Engineer: A tryptophan in a loop, beside a helix lined with tyrosines and histidines, marks the site on this target, a bacterial lytic transglycosylase domain-containing protein. The binder is an antibody Fv.

The target sequence is: MYNKNTSKAIFTYQASKKYSIDPKLLTILINSESSYKFTNHKLNFVKGLSGINEKIWNIPNTTILEQIHAGAYVFKHYLDRSNGDVLKALYRYKGLSKKGLRQAKLVYKIYKGE

The starting antibody is: VH: QVQLQESGPGLVKPSETLSLTCTVSGFSISNHNLHWVRQAPGKGLEWLGVISFLGSAYYNTPFTSRLTISVDTSKNQFSLKLSSVTAADTAVYYCAREDTFSLYHWGQGTLVTVSS VL: EIVLTQSPDFQSVTPKEKVTITCRASQSVPDTLHWYQQKPDQSPKLLIKHVDQLLSGIPSRFSGSGSGTDFTLTINSLEAEDAATYYCQQGNFRSSTFGQGTKLEIK

How do the two meet?

Analyst: Every structure and outcome here comes from a prediction model, with no assay behind it. HC and LC mark the antibody's heavy and light chains, each numbered sequentially.

HC CDR-H2 lies against target Lys18, Tyr19, Pro60, Leu65 and His69, while CDR-H3 reaches target Trp57 and Tyr73. The LC spans the target loop from Ile56 to Pro60 and a helical patch of His77, Asp80 and Arg81. Each mutant is compared with the parent sequence, meaning the best design so far.

Engineer: What does LC His50→Tyr do?

Analyst: The modelled interaction gets much weaker. In the parent sequence, this CDR-L2 histidine rests against target His77 and Asp80. The mutant has no reliable predicted arrangement, so I can only infer that the longer tyrosine fits poorly against the helix.

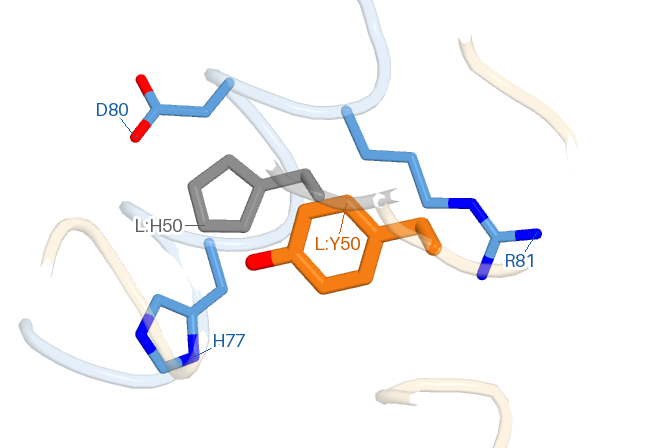
LC His50→Tyr is shown with target His77, Asp80 and Arg81, with the old side chain gray, the new one orange and the target's residues blue. The close-ups each come from a single predicted structure, whose polar contacts are dashed; a bond that most other predictions lack is treated as absent in the text.

Engineer: And LC Thr32→Ser, in CDR-L1?

Analyst: The calculation strongly disfavors it. The threonine touches both target Trp57 and His77, and with serine the model cannot place the antibody with confidence. Serine keeps the hydroxyl but lacks the methyl group, which suggests that this small piece of nonpolar surface matters between the two rings.

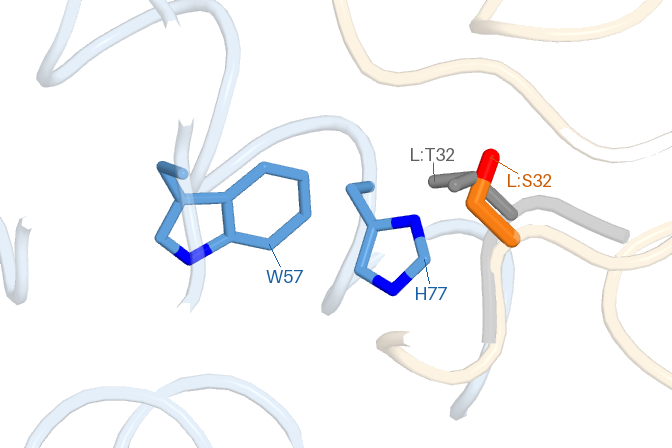
LC Thr32→Ser appears beside target Trp57 and His77.

Engineer: What about HC Phe53→Trp, LC Asp31→Gln and LC Arg94→Leu together?

Analyst: That mutant is far less likely to bind, by the model. HC Phe53 originally covers target Lys18, Tyr19 and His69, and LC Asp31 forms a salt bridge with target Arg81. LC Arg94 hydrogen-bonds to target Asn58 and lies against Pro60. The mutant enlarges a ring and removes two charges at once, and it yields no dependable structure, so the blame cannot be assigned from this result.

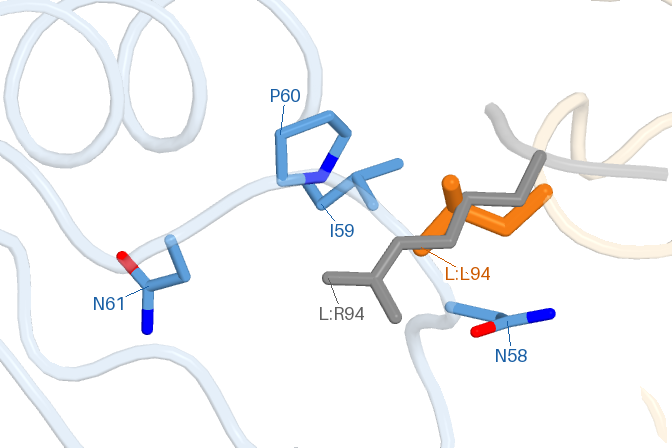
LC Arg94→Leu is drawn with target Asn58, Ile59, Pro60 and Asn61.

Engineer: How does the combination of HC Thr100→Phe, LC Asp31→Tyr and LC Asn92→Ser fare?

Analyst: It is heavily disfavored by the calculation. In the parent sequence, HC Thr100 in CDR-H3 only grazes target Lys76 and Asp80, LC Asp31 pairs with target Arg81, and LC Asn92 sits against target Asn58. The new contacts are too uncertain to describe. Two added rings could crowd the helix, and the lost charge could matter, but no substitution is isolated here.

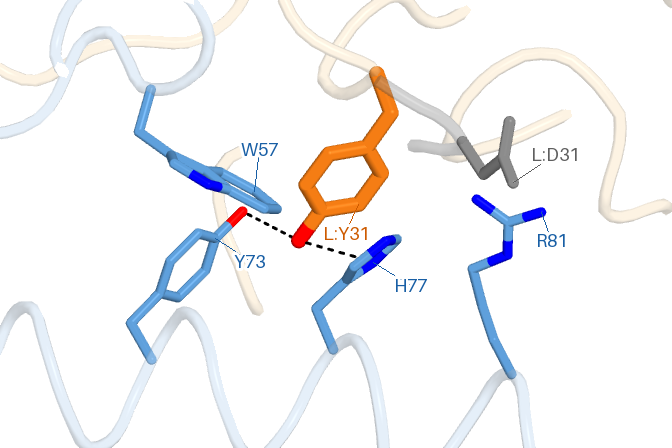
LC Asp31→Tyr is shown among target Trp57, Tyr73, His77 and Arg81.

Engineer: What happens with LC Asn92→Tyr alone?

Analyst: The predicted interaction weakens sharply. This CDR-L3 asparagine contacts target Asn58, and the tyrosine version settles into no trustworthy pose. There may be too little room for a large ring beside the target loop.

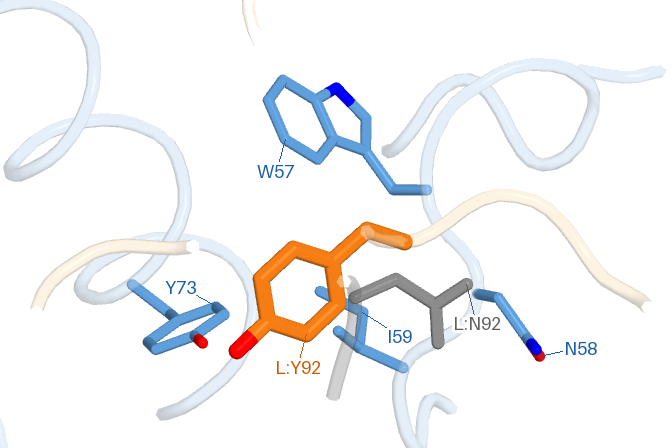
LC Asn92→Tyr appears with target Trp57, Asn58, Ile59 and Tyr73.

Engineer: And at its neighbor, LC Phe93→Leu?

Analyst: By the model, binding becomes less likely. The phenylalanine lies on a hydrophobic patch made of target Ile59, Pro60 and Tyr73. Where leucine would sit is uncertain. Aromatic faces pack well against proline and tyrosine rings, so a branched aliphatic group is plausibly a poorer match.

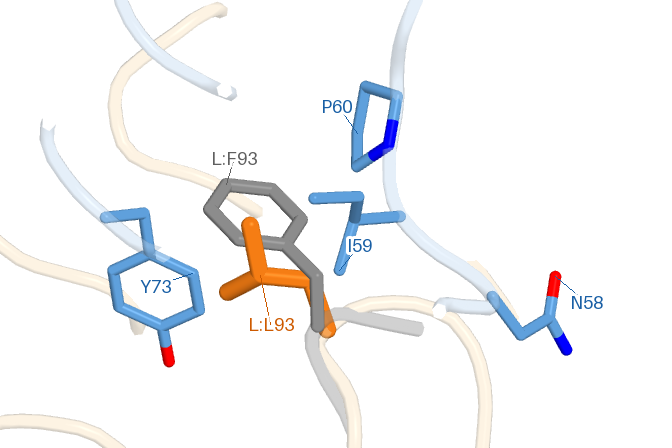
LC Phe93→Leu is drawn with target Asn58, Ile59, Pro60 and Tyr73.

Engineer: What does LC Phe93→Met give at the same position?

Analyst: A weaker modelled interaction. Methionine reaches the same target residues, Ile59, Pro60 and Tyr73, so the contacts alone do not explain the drop. Taken with leucine, it suggests that this patch prefers a flat, rigid ring to other hydrophobic shapes.

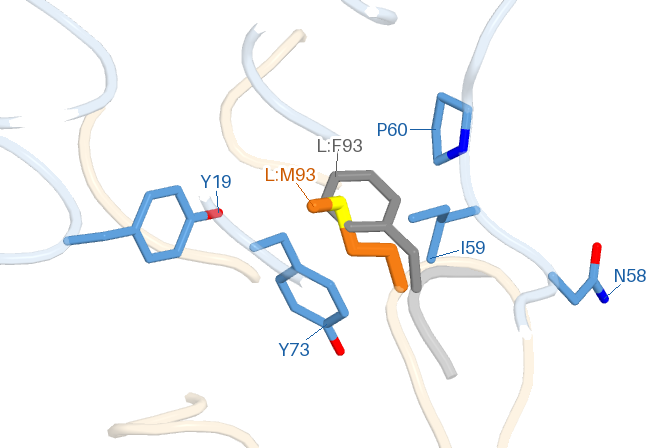
LC Phe93→Met is shown with target Tyr19, Asn58, Ile59, Pro60 and Tyr73.

Engineer: How about LC Gln53→His, in CDR-L2?

Analyst: The modelled interaction is essentially unchanged, and the parent sequence stays. Glutamine hydrogen-bonds to the backbone of target Asp80 and Arg81, whereas histidine only brushes Asp80 and Asn83. Elsewhere, LC His50 gains a hydrogen bond to target His77, and LC Asn92 gains one to the backbone of target Ile56, along with contact with Trp57. These gains may offset the loss.

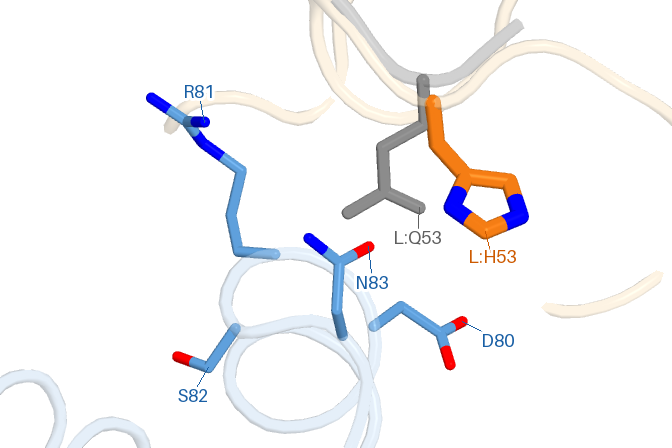
LC Gln53→His appears beside target Asp80, Arg81, Ser82 and Asn83.

Engineer: What does LC Arg94→Leu do by itself?

Analyst: The calculation rates it about level with the parent sequence, so arginine is retained. Leucine loses the side-chain hydrogen bond to target Asn58 but keeps the one between their backbones. It still lies against target Asn58 and Pro60, and now Ile59 too. LC Ser95 picks up a hydrogen bond to target Asn58, and LC Asn92 one to the backbone of target Ile56.

The charge therefore looks dispensable. The earlier triple mutant containing this leucine probably suffers from its other substitutions, or from the combination.

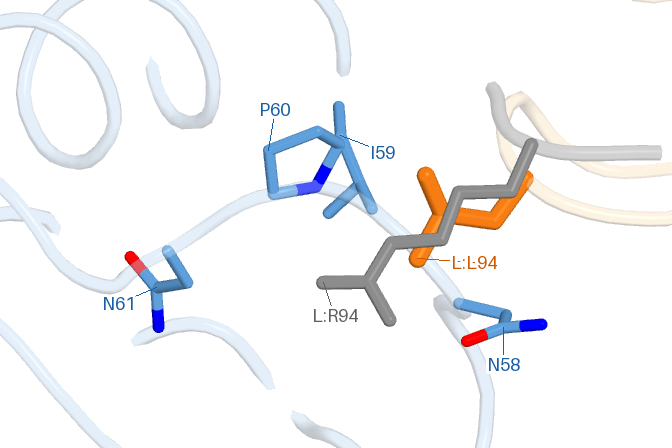
LC Arg94→Leu is shown with target Asn58, Ile59, Pro60 and Asn61.

Engineer: On the heavy chain, what is the effect of HC Tyr58→Trp?

Analyst: The model makes this mutant much less likely to bind. The CDR-H2 tyrosine leans on target Pro60, and tryptophan leaves the complex without a credible pose. Both are aromatic, so the trouble may be the wider indole ring or the missing hydroxyl.

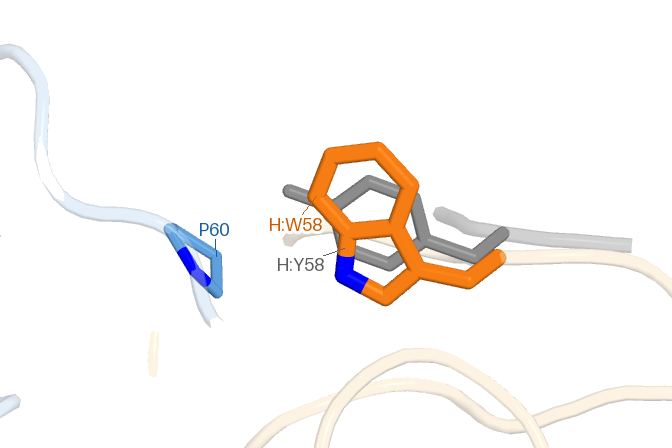
HC Tyr58→Trp is drawn next to target Pro60.

Engineer: And HC Phe53→Glu?

Analyst: It is disfavored by the calculation. The phenylalanine contacts target Lys18, Tyr19 and His69, while the glutamate cannot be placed reliably. A nearby lysine might seem to invite an acid, but much of a lysine side chain is hydrocarbon. A carboxylate here probably sacrifices nonpolar contact and is costly to take out of water.

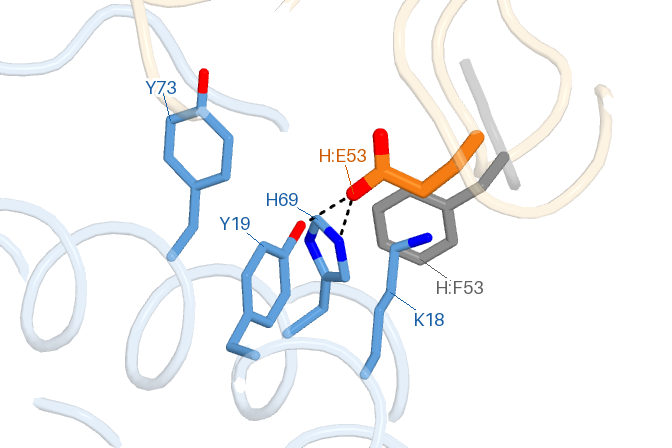
HC Phe53→Glu appears with target Lys18, Tyr19, His69 and Tyr73.

Engineer: What about HC Asn31→Phe, in CDR-H1?

Analyst: The modelled interaction gets weaker. The parent sequence has a backbone hydrogen bond from this position to target Lys18, and the mutant's geometry is unresolved. Phenylalanine could in principle make the same bond, so that contact offers no clear explanation.

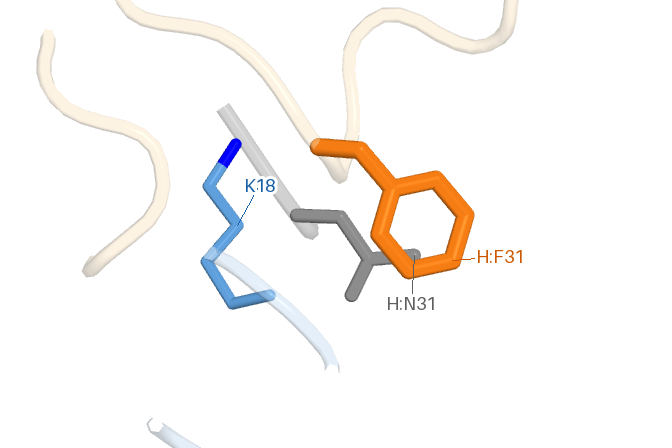
HC Asn31→Phe is shown beside target Lys18.

Engineer: How do HC Phe53→Val, LC Asn92→Thr and LC Phe93→Tyr behave together?

Analyst: The calculation favors this mutant, and it becomes the parent sequence with all three substitutions. LC Tyr93 keeps the ring contacts with target Ile59, Pro60 and Tyr73 and extends to His69. HC Val53 retains only target His69, giving up Lys18 and Tyr19, and LC Thr92 makes just glancing contact with target Asn58.

Around them, HC Leu54 gains contact with target His69, and LC His50 with target Arg81. The backbone hydrogen bond to target Lys18 passes from HC Asn31 to HC Ser30. Tyrosine fits the apparent preference for a ring, and valine may let CDR-H2 settle differently while staying nonpolar, but none of the three can be credited individually.

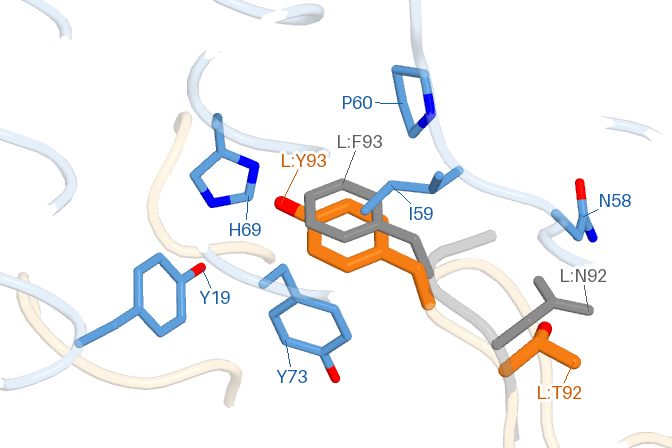
LC Phe93→Tyr and LC Asn92→Thr are drawn with target Tyr19, Asn58, Ile59, Pro60, His69 and Tyr73.

Engineer: On that background, what does LC Val51→Ile do?

Analyst: The modelled interaction gets stronger, and isoleucine joins the parent sequence. Neither residue makes a steady contact with the target. The contact gained is on the other chain, between HC Asn31 and target Lys18, so the contacts give no direct explanation. The extra carbon may adjust how CDR-L2 presents LC His50 and LC Asp52, though that is conjecture.

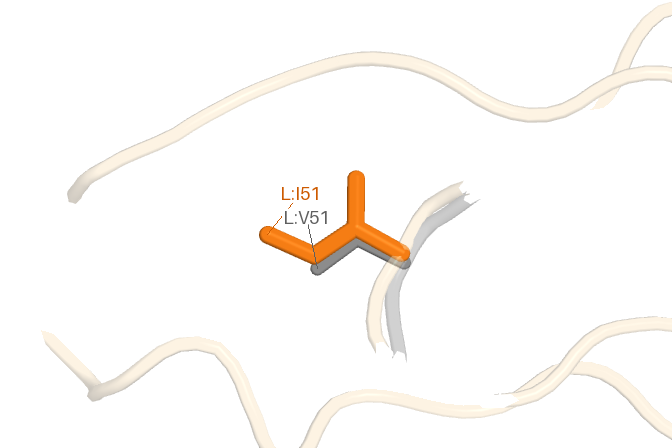
LC Val51→Ile is shown with no target residue close enough to be drawn.

Engineer: What happens with LC Asp31→Tyr as a single substitution?

Analyst: Binding becomes far less likely, by the model, so aspartate stays. In the current parent sequence it hydrogen-bonds to target His77 and lies against Arg81, forming a salt bridge with it. Tyrosine merely rests on target His77. The antibody also shifts, so that HC Thr100 loses its packing against target Lys76 and His77, and HC Phe101 loses target Trp57.

A short, acidic side chain seems to help hold both chains in place. That agrees with the two earlier triple mutants that replace this aspartate, both strongly disfavored.

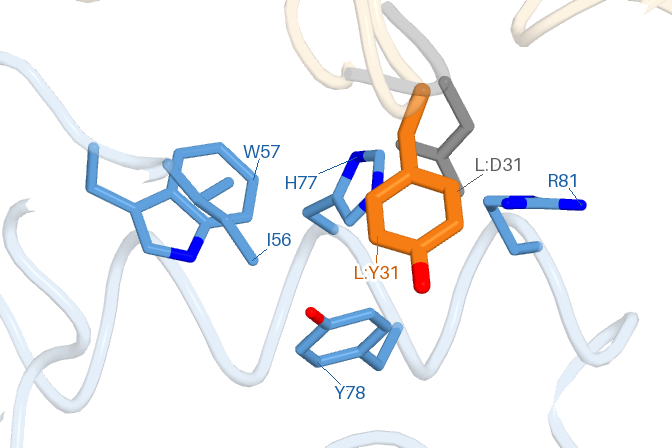
LC Asp31→Tyr appears with target Ile56, Trp57, His77, Tyr78 and Arg81.

Engineer: Which design comes out best overall?

Analyst: The one carrying HC Phe53→Val, LC Val51→Ile, LC Asn92→Thr and LC Phe93→Tyr. Its modelled interaction is much stronger than the starting antibody's, and its interface is predicted with confidence.

Its sequence is: VH: QVQLQESGPGLVKPSETLSLTCTVSGFSISNHNLHWVRQAPGKGLEWLGVISVLGSAYYNTPFTSRLTISVDTSKNQFSLKLSSVTAADTAVYYCAREDTFSLYHWGQGTLVTVSS VL: EIVLTQSPDFQSVTPKEKVTITCRASQSVPDTLHWYQQKPDQSPKLLIKHIDQLLSGIPSRFSGSGSGTDFTLTINSLEAEDAATYYCQQGTYRSSTFGQGTKLEIK

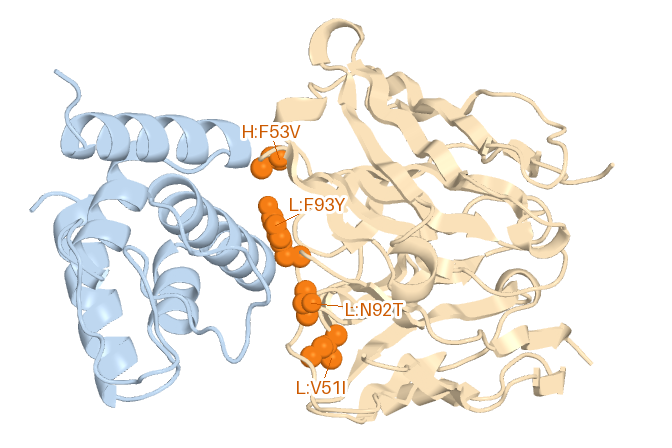
The whole final complex is shown with the target pale blue, the binder pale orange and the side chains that differ from the start as orange spheres.

Engineer: So what does this target want from a binder?

Analyst: Around target Arg81 and His77, the predictions favor compact polar and acidic residues. LC Asp31 and LC Asp52 both form salt bridges with the arginine, although only the former is probed by substitution, and LC His50 touches both target residues. Against target Trp57, they favor threonine over serine at LC position 32. On the patch of target Ile59, Pro60 and Tyr73, they favor an aromatic ring at LC position 93, with tyrosine in the best design.

CDR-H3 fills the middle of that design. HC Glu98 hydrogen-bonds to target Tyr73, HC Thr100 to target Asp80, and HC Phe101 lies among target Trp57, Tyr73 and His77, though no single mutant tests these roles. Nonpolar HC Val53 and HC Leu54 cover target His69, and isoleucine is favored at LC position 51, just off the interface. There is latitude at LC positions 53 and 94, which accept histidine and leucine respectively.

The predictions argue against removing the acid at LC position 31, replacing the ring at LC position 93 with an aliphatic chain, or putting glutamate at HC position 53. They also disfavor bulkier aromatic residues at LC positions 50 and 92 and at HC positions 31 and 58.